Side-chain swaps in a nanobody against a DUF433 domain-containing protein

Target, a DUF433 domain-containing protein: MRHERIEINPAIMNGKPVIRGTRVPVELVLRELGAGMTNEAIIAEHSRLTPDDIRAAQAFAADYLADEDIIYR

Starting nanobody binder, numbered sequentially along the chain: EVQLVESGGGLVQPGRSLTLSCAASGSTVSEDVMGWYRQAPGKQRELVAAIFVVVIRYADSVKGRFTISRDNAKNSIYLQMNSLRPEDTALYYCARIEFSARRERYWGQGTQVTVSS

Here is the predicted structure of the unmutated complex.
Amino acid sequence: MRHERIEINPAIMNGKPVIRGTRVPVELVLRELGAGMTNEAIIAEHSRLTPDDIRAAQAFAADYLADEDIIYR
Amino acid sequence: EVQLVESGGGLVQPGRSLTLSCAASGSTVSEDVMGWYRQAPGKQRELVAAIFVVVIRYADSVKGRFTISRDNAKNSIYLQMNSLRPEDTALYYCARIEFSARRERYWGQGTQVTVSS
């Protein structure tokens, strides 16, 4: 699976997956969704994010649980 | 240090149910990937179910029969196993997987589930 909107870089957040071009961790996006926040509320808090970035975070996490290493430029 | 302690295994008849529990210490179940793996004699350890925040994954062989859940207040995860089959007989392990490039895994001691007439 391709995850073009996700970046894994040891120099960024100790290698935690982040939204590309930001320091927003995938984990944080998922926690805000789990707290019941809408896409609009998340974007208001993290203005660099798009709705596609939020969907990408969820898709990446699903593939990560499948134990797949998918890293693309 | 991360410690994971499983419980709830046992001997049951086919078609019955069991609930496995895993209590974590030294880590927070809400912050990393948590999961259940199993290993039958002579076979490789395989994923059964995993949970990360709001995302859940099941092995195809257990979909519709098993349910993973998390209780953050008790720092624990659970596996509800319904409609058990002899093929589900295995040593079940709780696992924590770092959500990072390293993918470091931490395992509990395992709890035995045996499904037999």

All structures and effects on binding described here were computed rather than measured.

The first step was Arg105Lys in the binder's CDR3, where the arginine formed a salt bridge with target Asp67. The variant's engagement with the target likely remained steady, and the starting design stayed the baseline. Lysine only grazed Asp67, suggesting that the bridge contributed little.

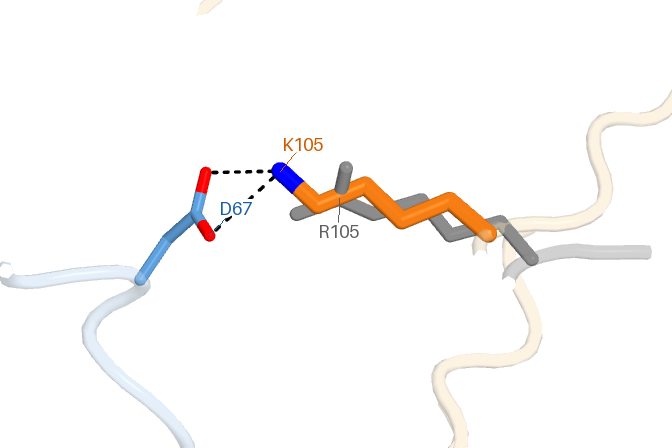
Arg105Lys beside target Asp67, with the old side chain gray, the new one orange and the target blue. Here and below, any dashes link polar atoms that lie close in one sampled model; the description keeps to bonds found in a majority of the models.

Ile51Ala and Phe52Lys came together in CDR2. Ile51 brushed target Leu65, while Phe52 lay against target Glu27, Leu30, Ala61 and Leu65. Binding was expected to be weaker than the baseline's, and no reliable pose emerged. A charge probably suited this largely nonpolar patch poorly, though neither swap was tested alone.

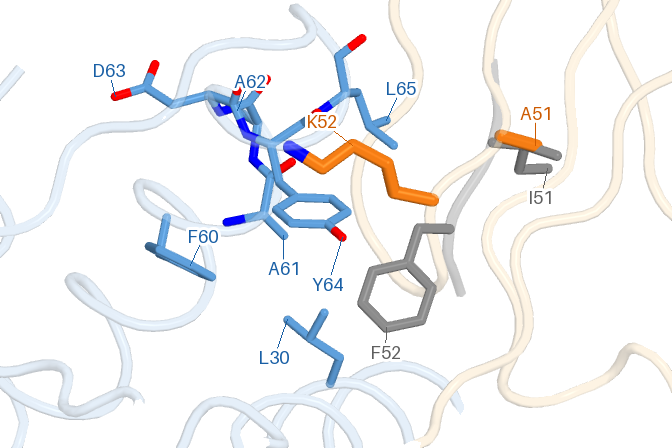
Ile51Ala and Phe52Lys overlaid on the earlier pose, near target Leu30, Ala61 and Leu65.

Ser100Phe replaced a CDR3 serine whose backbone hydrogen-bonded to target Tyr64. Predicted association was on par with the baseline, and the swap was not kept. The ring met target Lys16 and Pro17, perhaps offsetting the loss of that bond and of binder Arg103's salt bridge to target Asp67.

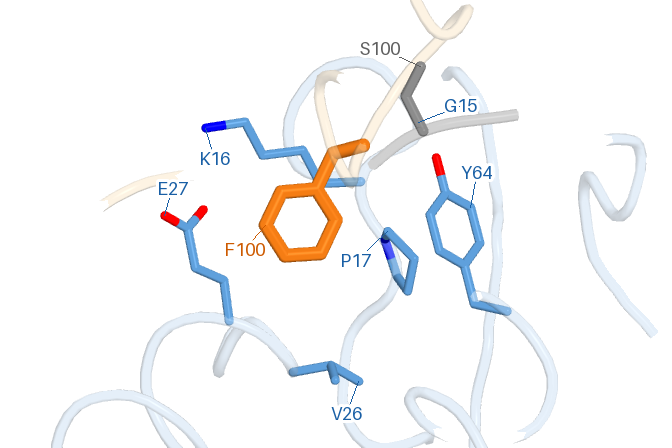
Ser100Phe with target Lys16, Pro17 and Tyr64.

The next step paired Ser30Asn in CDR1 with Phe99Tyr in CDR3. Ser30 had no lasting contact, whereas Phe99 sat among target Pro17, Val26, Phe60 and Tyr64. With these swaps, modelled binding weakened sharply, and the binder could not be placed with confidence. Burying a hydroxyl in that hydrophobic patch may have been costly, but the two effects were not separated.

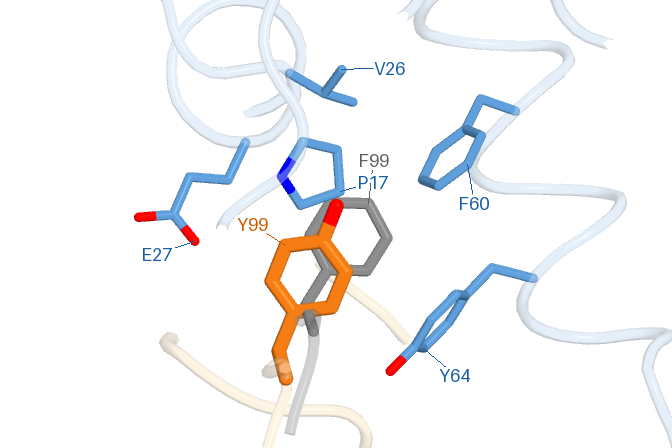
Phe99Tyr among target Pro17, Val26, Phe60 and Tyr64.

Phe52Glu and Ala101Val altered the ring lying on target Leu30 and Leu65, and a CDR3 alanine that shared a backbone hydrogen bond with target Gly15. Engagement likely faded greatly, and no dependable pose was found. Both variants with a charge at binder position 52 thus fared poorly, hinting at a need for hydrophobic packing, although each carried a second swap.

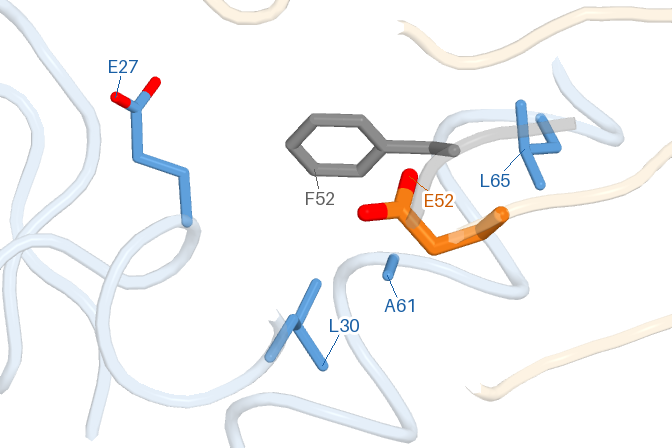
Phe52Glu with target Glu27, Leu30, Ala61 and Leu65.

Arg102Tyr changed a CDR3 residue with no consistent target contact. Binding was expected to be stronger, and this variant became the baseline. The tyrosine only skimmed target Pro10 and Asn14, too little contact to explain the gain clearly.

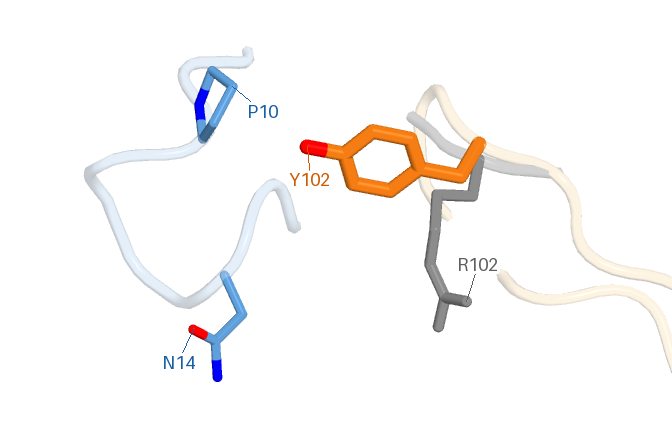
Arg102Tyr near target Pro10 and Asn14.

Val53Leu and Arg57His followed in CDR2. Val53 rested on target Leu30 and Arg31, and Arg57 on target Leu65 and Ala66. Computed association was on par with the baseline, so neither was kept. Leucine additionally reached target Glu27, and histidine retained the arginine's packing. The extra contact may have balanced hydrogen bonds lost elsewhere, to target Arg31, Ile70 and Ile71.

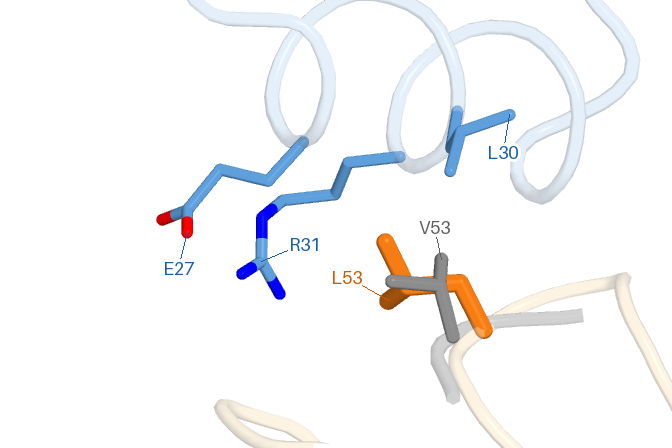
Val53Leu with target Glu27, Leu30 and Arg31.

Ser100Met returned to the serine whose backbone bonded to target Tyr64. With this swap, predicted binding weakened greatly, leaving no trustworthy pose. Size alone was an unlikely cause, since phenylalanine had been tolerated on the earlier baseline, and the reason remained unclear.

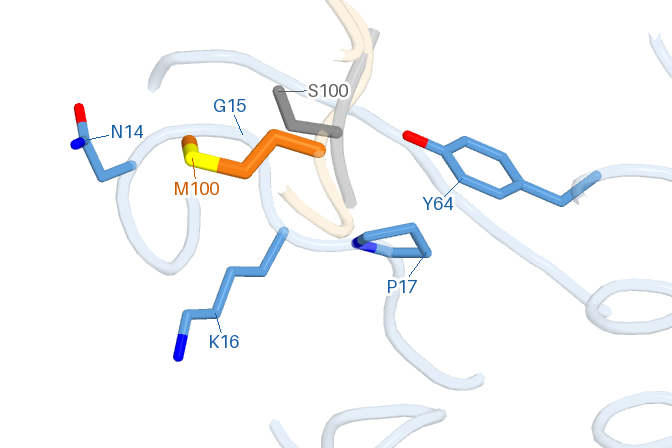
Ser100Met near target Lys16, Pro17 and Tyr64.

Ser100Asp put an acid at the same position beside target Tyr64. Engagement likely faded relative to the baseline. Aspartate leaned on target Lys16 without forming a salt bridge, the bond to Tyr64 disappeared, and binder Val33 came off target Leu65. Those losses may have outweighed the new packing.

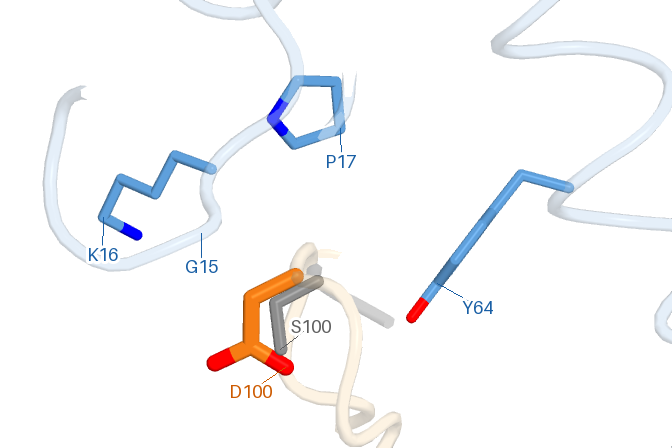
Ser100Asp near target Gly15, Lys16, Pro17 and Tyr64.

Val54Ile in CDR2 was combined with Glu98Gly in CDR3. Val54 lightly touched target Leu30 and Gly34, and Glu98's backbone bonded to target Tyr64. Binding was expected to be stronger than the baseline's, and both swaps were carried forward. The local contacts persisted, but the pose shifted: binder Glu31 met target Lys16, binder Leu47 met target Tyr72, and binder Tyr37 moved its hydrogen bond from the backbone of target Ile70 to that of Ile71. Glycine's flexibility may have allowed this, though neither swap could be credited alone.

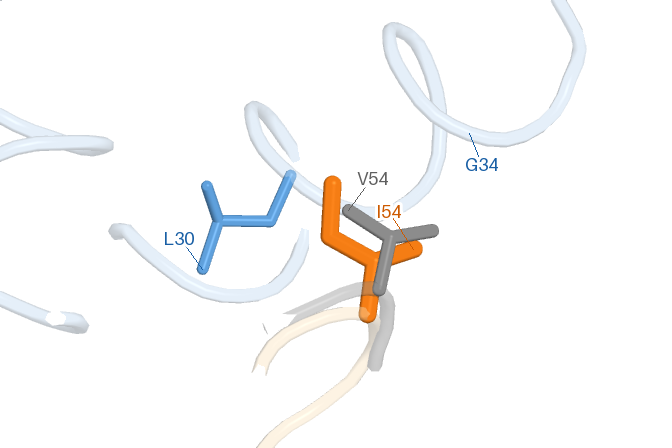
Val54Ile beside target Leu30 and Gly34.

Arg57His was then tried by itself. The arginine now lay against target Leu65 and Ala66 and hydrogen-bonded to their backbones. Modelled association was disfavored relative to the baseline. Histidine kept the packing but lost the bonds, probably for lack of reach. The earlier, neutral step with histidine had involved a different pose and a partner swap.

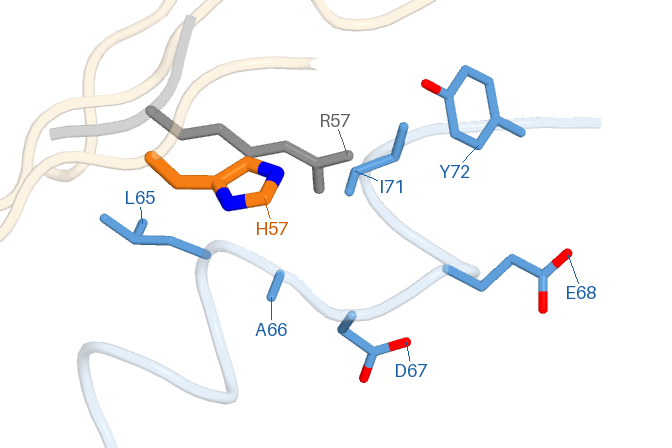
Arg57His with target Leu65, Ala66 and Glu68.

Ser30Ile replaced a CDR1 serine that just reached target Glu27. With this swap, predicted binding improved greatly, giving a new baseline. Isoleucine settled against target Arg31, and binder Tyr102 gained contact with target Ile8. The branched hydrocarbon probably suited the nonpolar stem of the arginine side chain.

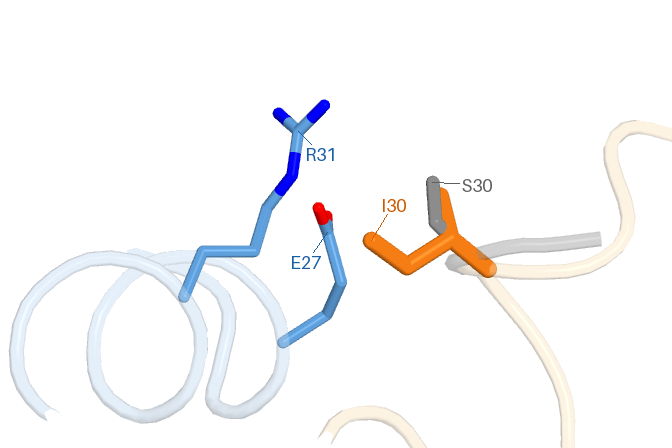
Ser30Ile beside target Glu27 and Arg31.

Ala50Leu and Gly98Leu enlarged two small binder residues: Ala50 in CDR2 sat on target Leu65, and Gly98 grazed target Tyr64. Engagement likely faded sharply. Leu50 additionally reached target Glu68 and Leu98's backbone bonded to Tyr64, but the binder shifted. Its Leu47 left target Ile71 and Tyr72, and its Glu31 approached the like-charged target Glu27. Added bulk at either site may have forced the move.

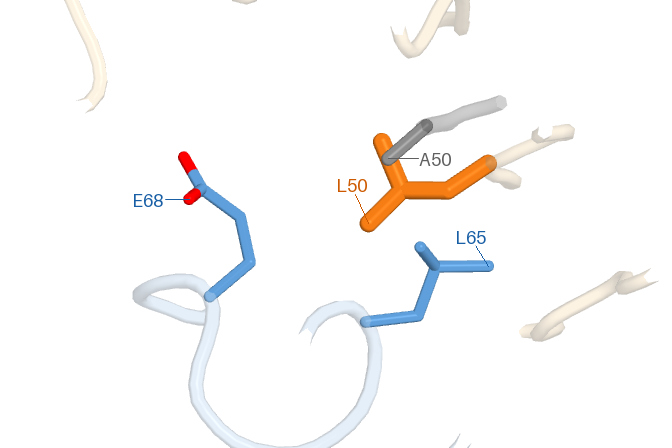
Ala50Leu with target Leu65 and Glu68.

Ile97Trp changed a CDR3 residue resting on target Ile71. Binding was expected to be much weaker than the baseline's. Tryptophan lay against target Tyr64 instead, in a shifted pose that lost the contacts of binder Ile30 with target Arg31 and binder Tyr37 with the backbone of target Ile71. The indole was probably too large for the isoleucine's space.

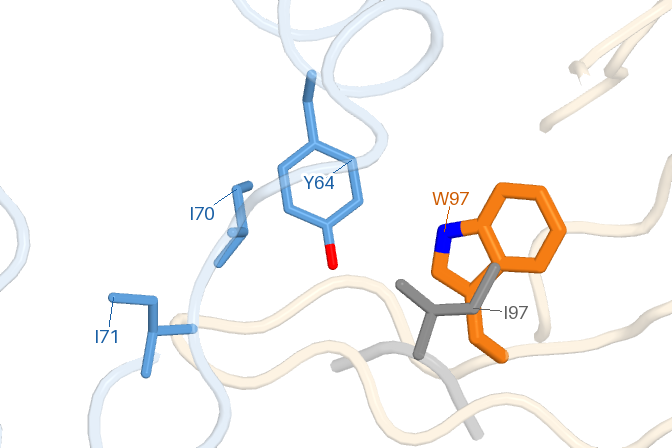
Ile97Trp with target Tyr64, Ile70 and Ile71.

Val53Leu and Arg57His were paired again on the newer baseline. Val53 now touched target Glu27, Leu30 and Arg31, while Arg57 supplemented its packing with a hydrogen bond to the backbone of target Leu65 and a salt bridge to target Glu68. Predicted association was strongly disfavored, with no reliable pose. The once-neutral pair may have become costly because the arginine now had polar contacts to lose.

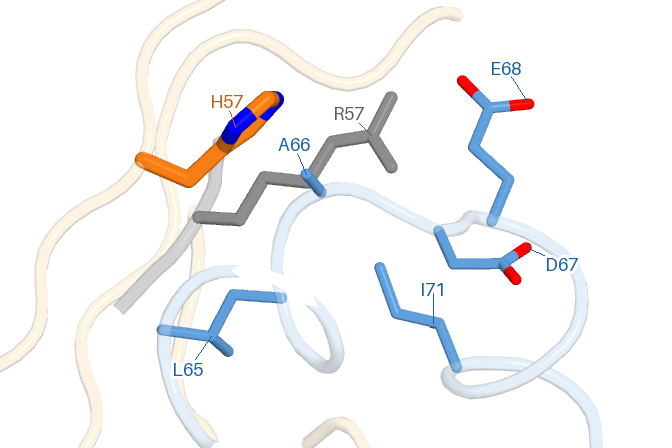
Arg57His near target Leu65, Ala66, Asp67 and Glu68.

Arg57Tyr replaced that same link to target Leu65, Ala66 and Glu68. With tyrosine, computed binding weakened greatly, and the binder's placement was uncertain. A neutral ring could not supply the salt bridge, which plausibly contributed.

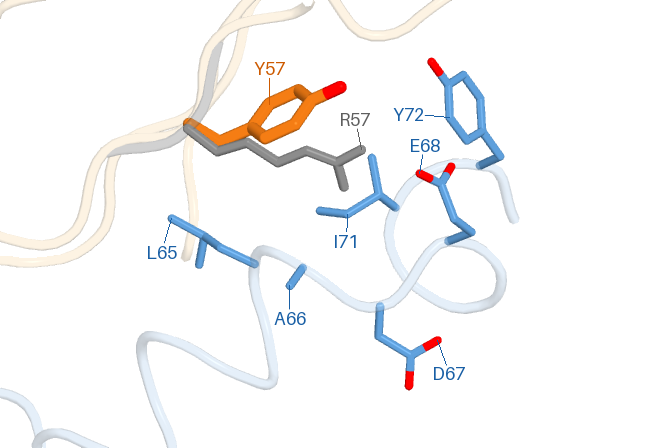
Arg57Tyr overlaid on the earlier pose, near target Leu65, Ala66 and Glu68.

Phe52Tyr added a hydroxyl to the CDR2 ring, by then nestled against target Val26, Glu27, Leu30 and Ala61. Engagement likely remained steady, and phenylalanine was retained. Tyrosine preserved the packing and hydrogen-bonded to the backbone of Glu27, perhaps only repaying the cost of taking its hydroxyl out of water.

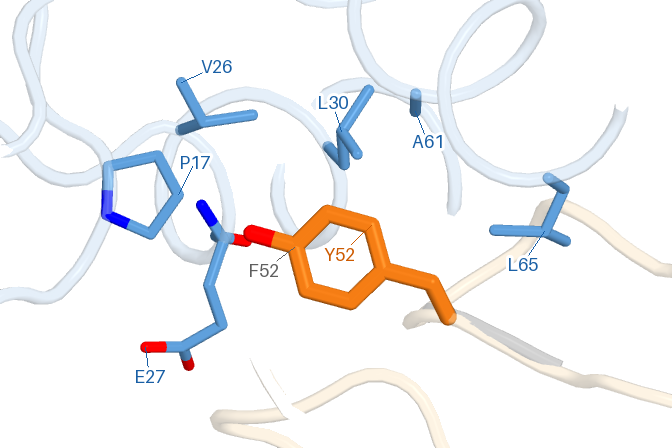
Phe52Tyr among target Val26, Glu27, Leu30 and Ala61.

Arg57His was also combined with Tyr102Gly. Arg57 held target Leu65, Ala66 and Glu68, and Tyr102 covered target Ile8 and Pro10. Modelled association was strongly disfavored relative to the baseline, and no convincing pose emerged. Losing both the charge and the ring probably loosened two separate contacts, in unknown proportions.

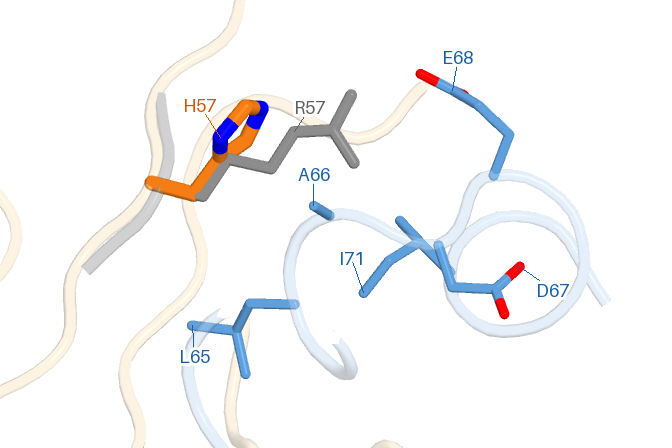
Arg57His overlaid on the earlier pose, beside target Leu65, Ala66 and Glu68.

The best design carried Ser30Ile, Val54Ile, Glu98Gly and Arg102Tyr, had a confidently modelled interface, and was predicted to bind far better than the start: EVQLVESGGGLVQPGRSLTLSCAASGSTVIEDVMGWYRQAPGKQRELVAAIFVIVIRYADSVKGRFTISRDNAKNSIYLQMNSLRPEDTALYYCARIGFSAYRERYWGQGTQVTVSS

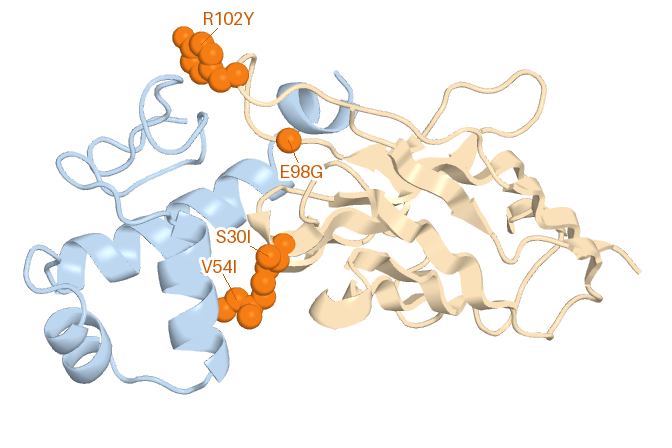
The final complex, with the target pale blue, the binder pale orange and the changed side chains as orange spheres.

Overall, the predictions favored a hydrophobic binder surface against the target's helices, with phenylalanine or tyrosine at position 52 and Phe99 beside target Phe60 and Tyr64, supported by the binder's compact Val33, Ala50, Val53 and Val55. Around that core, they favored isoleucine at 30 against target Arg31, tyrosine at 102 over target Ile8 and Pro10, and the long, positive Arg57 reaching target Leu65 and Glu68. Binder Ile54 and Gly98 were favored as a pair, and binder Tyr37, Leu47 and Ile97 held the target's end around Ile71. The predictions argued against replacing Arg57 in the final pose, and against tryptophan at 97 or methionine or aspartate at 100. Paired swaps also cautioned, less directly, against a charge at 52, a hydroxyl at 99 and added bulk at 50 and 98.